A phenylalanine on one strand of the target, a bacterial DUF4286 domain-containing protein, lay beneath four hydrophobic side chains of an 85-residue minibinder. All structures here came from a model, and the effects on binding were predicted by evaluating those modelled interfaces, not measured.

Target sequence: MIVFNETIKIDETIHQEWLAWMKEVHLPNVMATGKFTEHRVCRLLHDDEDGGVTYAIQYYSPDMETFQQYQQEHAAQLQRSHMERYKDRYVAFRTLMEMV

Starting binder: NNNGPPVKLVSLEIESQSDDPKLRKKLVKQLIKLLKHFIKNVPGFTPRDFEKLLDDIEKSSTLKGDEFKKIKKELREFYAKLIAQ

That phenylalanine was F93, and the binder reached it with L12 from its first strand and with L34, L35 and F38 from its first helix. The binder strand also paired with target A92, R94 and L96 through backbone hydrogen bonds, while the loop between strand and helix met the target's charged K87 and D88. Each variant below carried one mutation in the binder and was compared with the parent, meaning the best design up to that point.

L35M replaced a helix leucine that rested against target F93. The modelled interaction got weaker. Methionine only grazed the ring, and binder L34 lost its contact with target K9. Although both side chains were hydrophobic, the slender, flexible methionine probably filled the space beside the ring less well than a branched one.

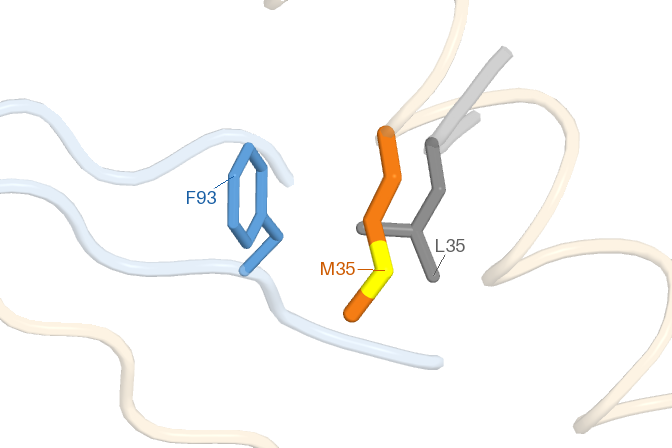
L35M beside target F93, with the old side chain in gray, the new one in orange and the target in blue. These views use one predicted model apiece and draw its polar contacts as dashes; the discussion ignores those that don't recur across predictions.

L23Y put an aromatic ring early in the helix, where leucine had leaned on target D88. This was computed to be unfavorable. Tyrosine still lay against D88 but found no additional partner, so its extra bulk apparently brought a cost with nothing to offset it.

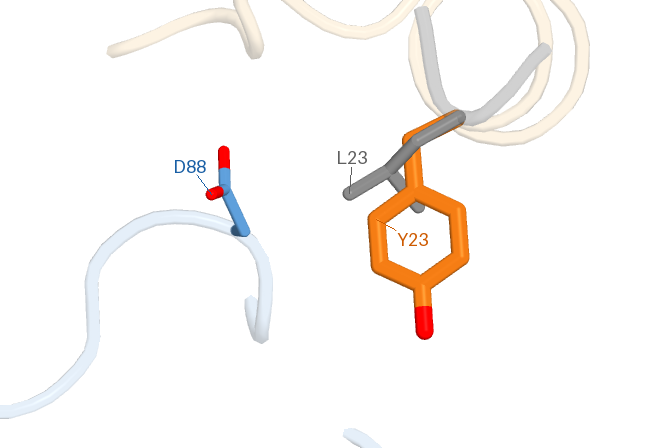
The L23Y mutation next to target D88.

L23D exchanged the same leucine, and its nonpolar contact with target D88, for a short acid. The mutation was predicted to destabilize the complex. Aspartate made no lasting contact, and binder Q30 lost its hydrogen bond to the target D50 backbone, although binder P5 and L31 gained contacts with target M99 and F93, respectively. Repulsion from D88 may have contributed; together, the two variants suggested a preference for a medium-sized aliphatic group.

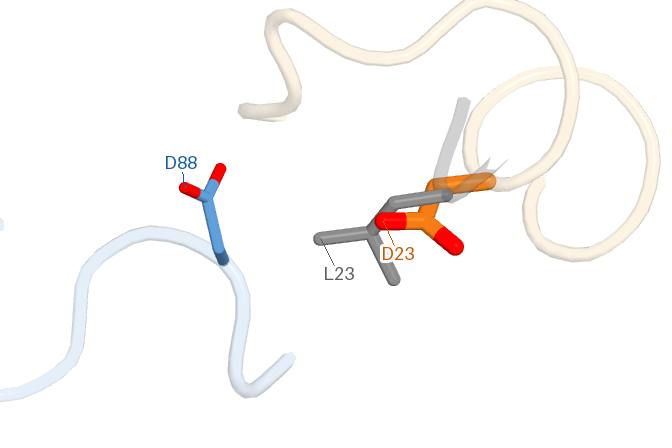
The L23D mutation next to target D88.

Further along the helix, H37I removed a histidine that touched target H46. Predicted binding stayed about the same. Isoleucine kept that contact, which implied that the histidine ring was not essential. New contacts appeared elsewhere, with target T7, M99 and V100, but they gave no net advantage and the parent was retained.

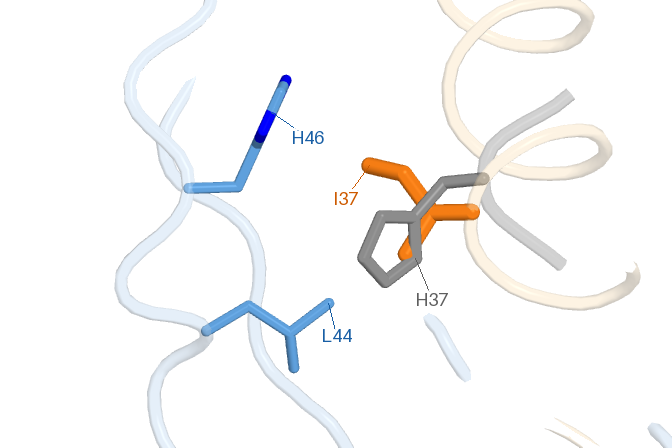
H37I shown with target L44 and H46.

Q30F altered a helix glutamine that lay against target K9 and D50 and hydrogen-bonded to the D50 backbone. The result was a weaker modelled interaction. Phenylalanine contacted target K9 and T54 but let go of D50. Its ring had no counterpart to the hydrogen-bonding amide, and the new packing probably could not repay that loss.

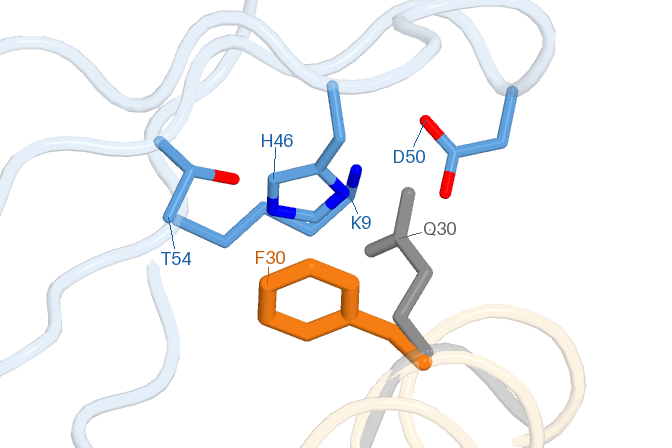
Q30F with target K9, H46, D50 and T54, the old binder overlaid on the new pose.

F38Q swapped a helix phenylalanine, in contact with target F93 and T95, for a polar side chain. The change was computed to be roughly neutral and was not kept. Glutamine held on to F93 alone. Meanwhile binder V7 met target T95, binder L9 met F93, and binder K8 formed a backbone hydrogen bond with target L96, so the strand may have compensated for the missing ring.

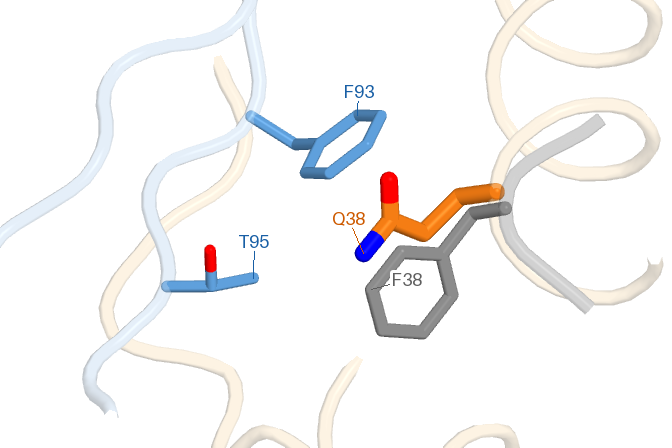
F38Q alongside target F93 and T95.

F38Y added a hydroxyl to that same ring over target F93 and T95. The predicted stability of the complex hardly moved, and the parent stayed. Tyrosine kept only the F93 contact, and the binder settled in a different position. Binder K8 and L9 again engaged target L96 and F93, and binder S11 paired with the target R94 backbone, perhaps another case of the strand making up the difference.

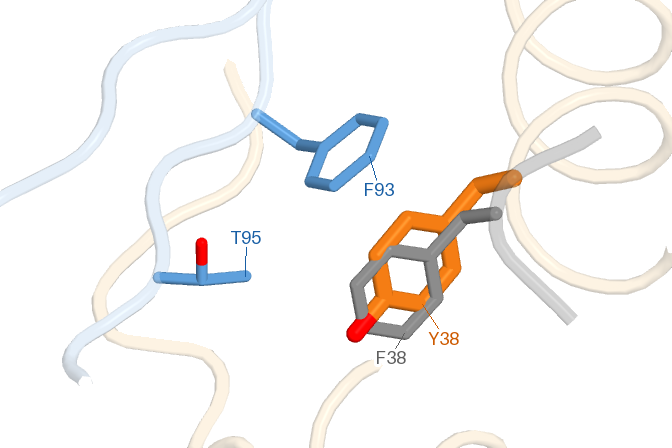
F38Y alongside target F93 and T95.

K26S shortened a helix lysine that only brushed target D50. The modelled interaction weakened. Serine hydrogen-bonded to target K9, but the binder moved, breaking the bond from its Q30 to the target D50 backbone and separating its L34 and F38 from target K9 and F93. Those losses seemingly outweighed both the new bond and the fresh contacts of binder L31 and F38 with target F93 and M97.

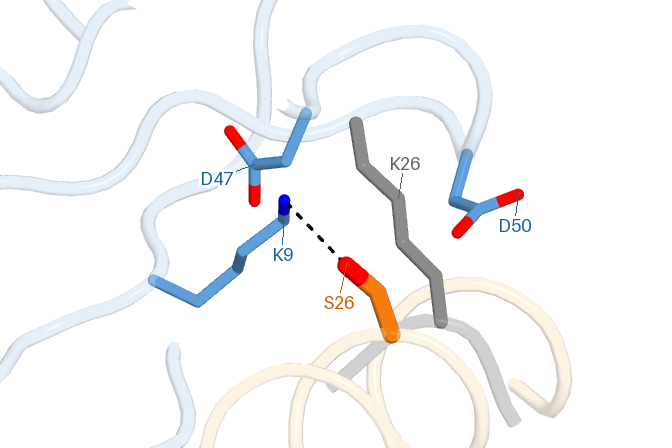
K26S with target K9, D47 and D50, the old binder superimposed on the new pose.

In the loop, S18R replaced a serine that hydrogen-bonded to target D88. The substitution was computed to be unfavorable. Arginine lay against D88 and formed a salt bridge with it, so the contacts alone did not explain the result. One possibility was that ordering and desolvating a long charged side chain cost more than the pairing returned.

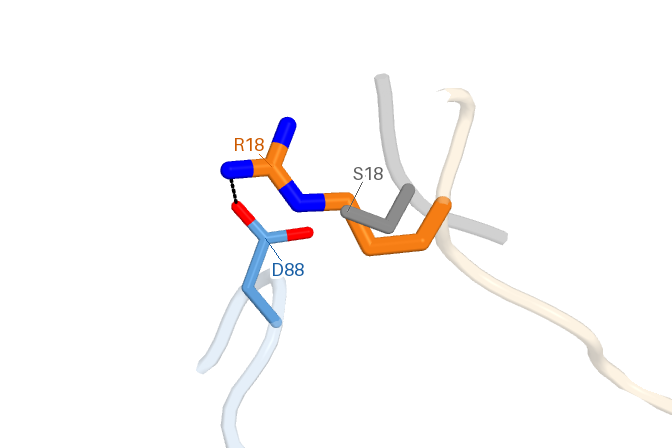
S18R shown with target D88.

L35I moved the branch point of the leucine that sat on target F93. Predicted binding was essentially unchanged, and the mutation was not carried forward. Isoleucine stayed on the ring, while binder L34 traded target F93 for T7. Set beside the methionine variant, this suggested that a compact, branched hydrophobic group suited position 35.

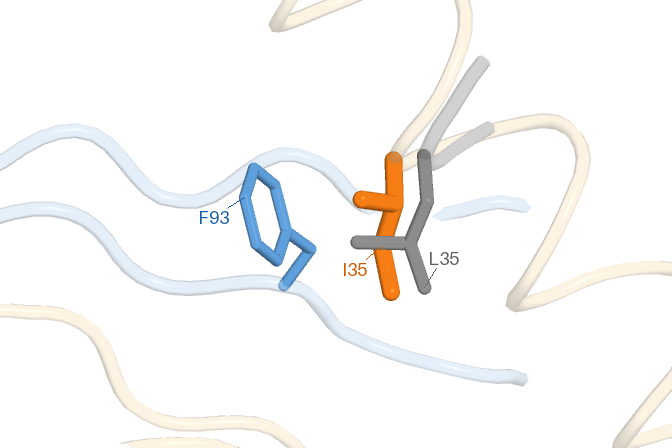
L35I beside target F93.

F38I placed an aliphatic side chain where phenylalanine had covered target F93 and T95. This variant was predicted to destabilize the complex. Isoleucine retained only F93, and binder L34 lost target K9 and F93, despite gains that included binder L53 reaching F93. Glutamine and tyrosine had also given up T95 without penalty, so the likelier cause was the disturbance of L34, with no added strand contacts to balance it.

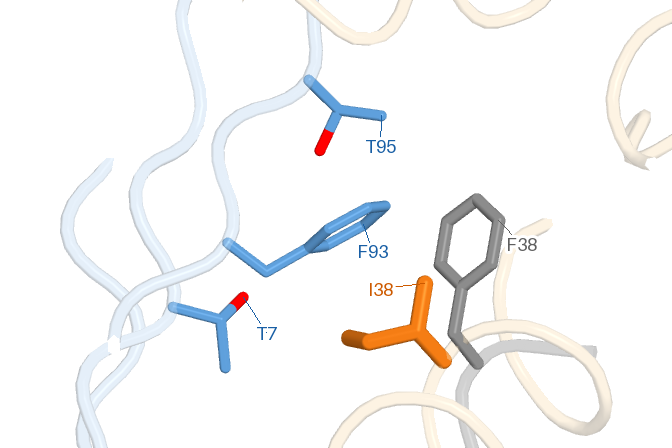
F38I with target T7, F93 and T95.

On the binder strand, V10I added one carbon to a valine that scarcely reached target L96. The modelled interaction got stronger, and this variant became the parent. Isoleucine nestled against target M64, L96, M97 and E98 and made a backbone hydrogen bond with L96; binder K33 also bonded to the target D48 backbone. The mutation preserved the beta branching that suits a strand, and the extra reach probably filled space that valine had left open.

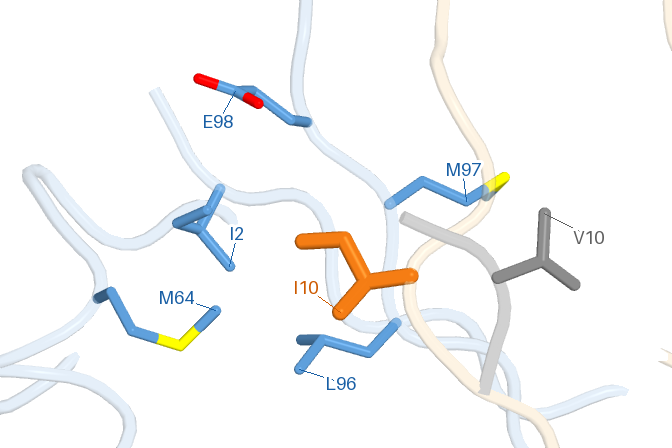
V10I among target I2, M64, L96, M97 and E98.

L34F enlarged a helix leucine that, in the new parent, touched target K9, T54, V91 and F93. The computed effect was unfavorable. Phenylalanine lay on target F93 and T95 instead, and the binder repositioned. Although its E15 and K26 gained contacts, its L12 left F93, and its S18 and D19 lost their polar links to target D88 and K87. The ring was probably too large to fit without displacing the rest.

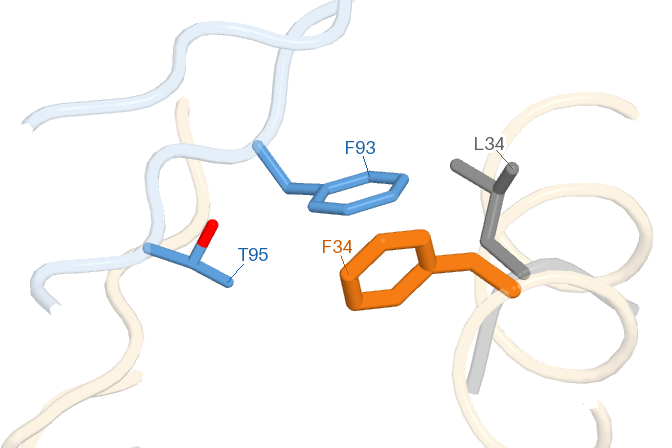
L34F with target F93 and T95, the old binder overlaid on the new pose.

E13M changed a strand glutamate whose contact with target R94 ran from backbone to backbone. Binding was predicted to weaken. Methionine preserved that hydrogen bond, but binder K33 lost its bond to target D48, and binder H37 parted from target H46. The local contacts offered no explanation, though removing a negative charge near an arginine might have sacrificed some longer-range attraction.

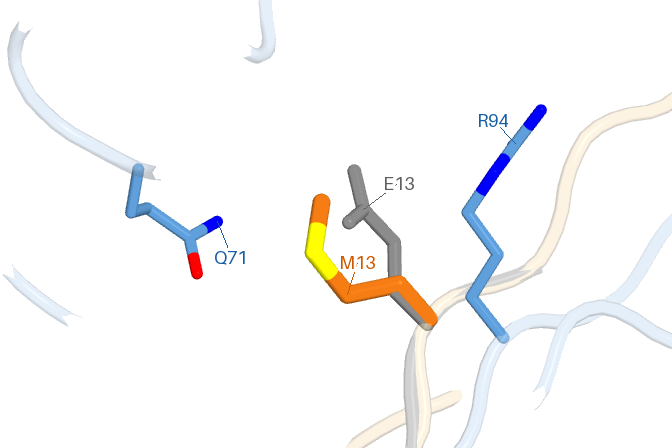
E13M near target Q71 and R94.

D19P introduced proline at a loop aspartate that formed a salt bridge with target K87. The modelled complex became less stable. Proline made only glancing contact with target D88, and the bridge disappeared, as did the contacts of binder I14 with target F93 and binder K33 with target D48. Both the missing charge and proline's restricted backbone could have contributed.

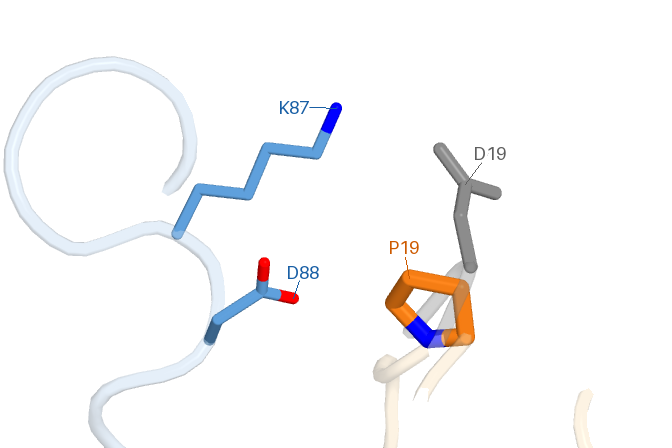
D19P with target K87 and D88.

L34V trimmed the leucine lying among target K9, T54, V91 and F93. The mutation was computed to make little difference, so leucine stayed. Valine kept all of those partners except V91, while binder K33 lost links to target D48 and D50. Position 34 thus appeared to tolerate a smaller side chain more readily than a larger one.

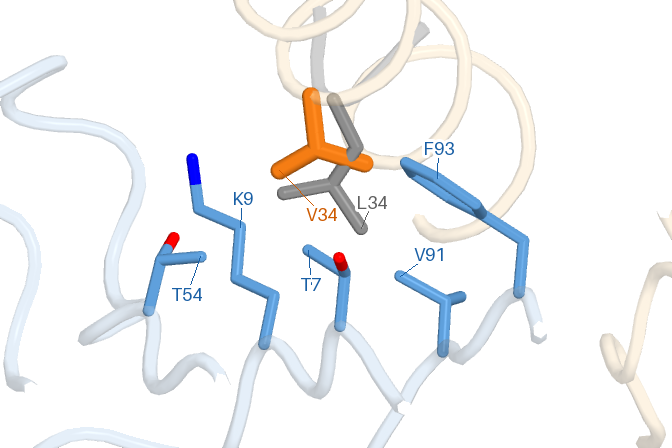
L34V among target T7, K9, T54, V91 and F93.

L27Y replaced a helix leucine whose partner was target V91. The modelled interaction got much stronger, and the mutation joined V10I in the parent. Tyrosine lay against target D88, Y90 and V91 and hydrogen-bonded to the backbone of target D88 and R89. Elsewhere a contact with target A92 appeared, and binder K33 and H37 left target D50 and H46. The ring probably preserved leucine's nonpolar role while delivering a hydroxyl to backbone groups that leucine could not satisfy.

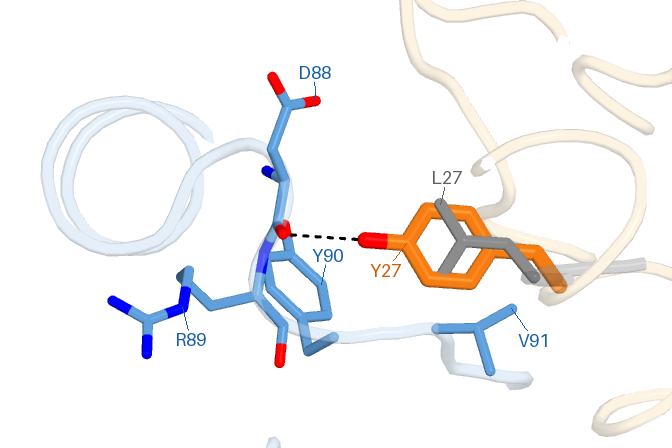
L27Y with target D88, R89, Y90 and V91.

S16M lengthened a loop serine that had only marginal contact with target V91. It was predicted to stabilize the complex, and the variant became the parent. Methionine settled onto V91, binder Q17 reached target M83, and binder Y27 added a hydrogen bond to the target Y90 backbone, although the recent packing against target A92 was lost. Better burial of the nonpolar valine was a plausible reason for the gain.

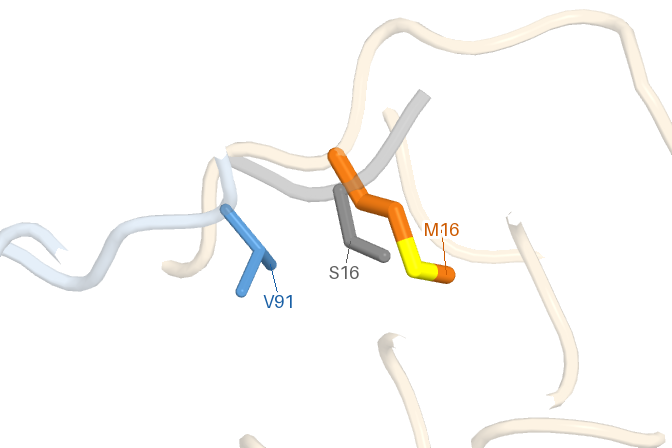
S16M beside target V91.

T62D put a negative charge at a threonine with no persistent target contact. The computed interaction remained much as before, and the parent was kept. Aspartate likewise found no partner, as expected for a position away from the interface. New contacts of binder H37 and F38 with target L44 and M97 brought no evident benefit.

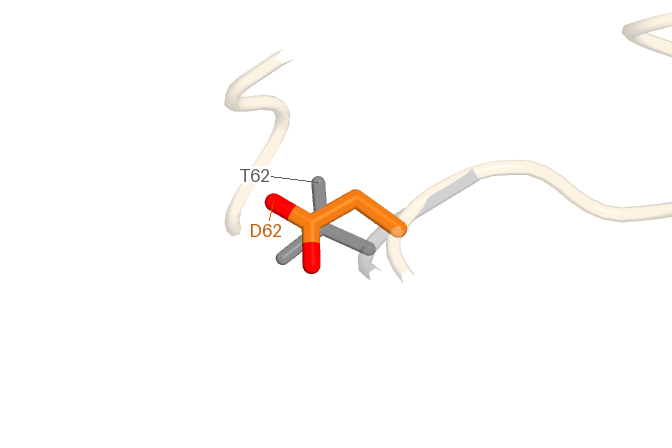
T62D, with no target residue near enough to be drawn.

The best design therefore combined V10I, S16M and L27Y. Its predicted interaction was far more favorable than that of the starting binder, and its interface was modelled with confidence.

Final binder: NNNGPPVKLISLEIEMQSDDPKLRKKYVKQLIKLLKHFIKNVPGFTPRDFEKLLDDIEKSSTLKGDEFKKIKKELREFYAKLIAQ

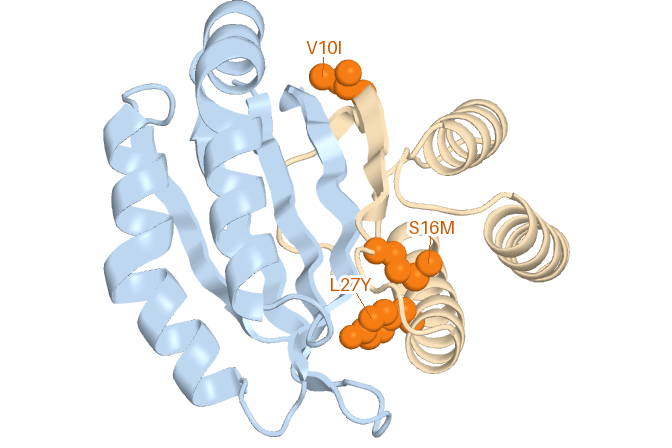
The whole final complex, with the target in pale blue, the binder in pale orange and the side chains that differ from the start as orange spheres.

Overall, the predictions favored a binder strand paired along the target backbone from A92 to V100, with a helix covering the nonpolar surface around target V91 and F93. The preferred binder side chains were isoleucine at 10 to reach target M64 and L96, methionine at 16 to cover V91, and above all tyrosine at 27, which combined packing with hydrogen bonds to the target backbone from D88 to Y90. Around F93, binder L12 was accompanied by branched aliphatic residues at 34 and 35, while position 38 accepted phenylalanine, tyrosine or glutamine.

At the polar margins, the predictions favored keeping binder E13, S18, D19, K26 and Q30, along with leucine at 23. Binder E15, never varied, linked to target Q79, Y90 and R94. The models argued against aromatic bulk at binder positions 23, 30 and 34, an acid at 23, methionine at 35 and isoleucine at 38. They also gave no automatic reward for a new salt bridge or hydrogen bond, and favored instead the side chains that extended an existing contact while leaving most of the interface in place.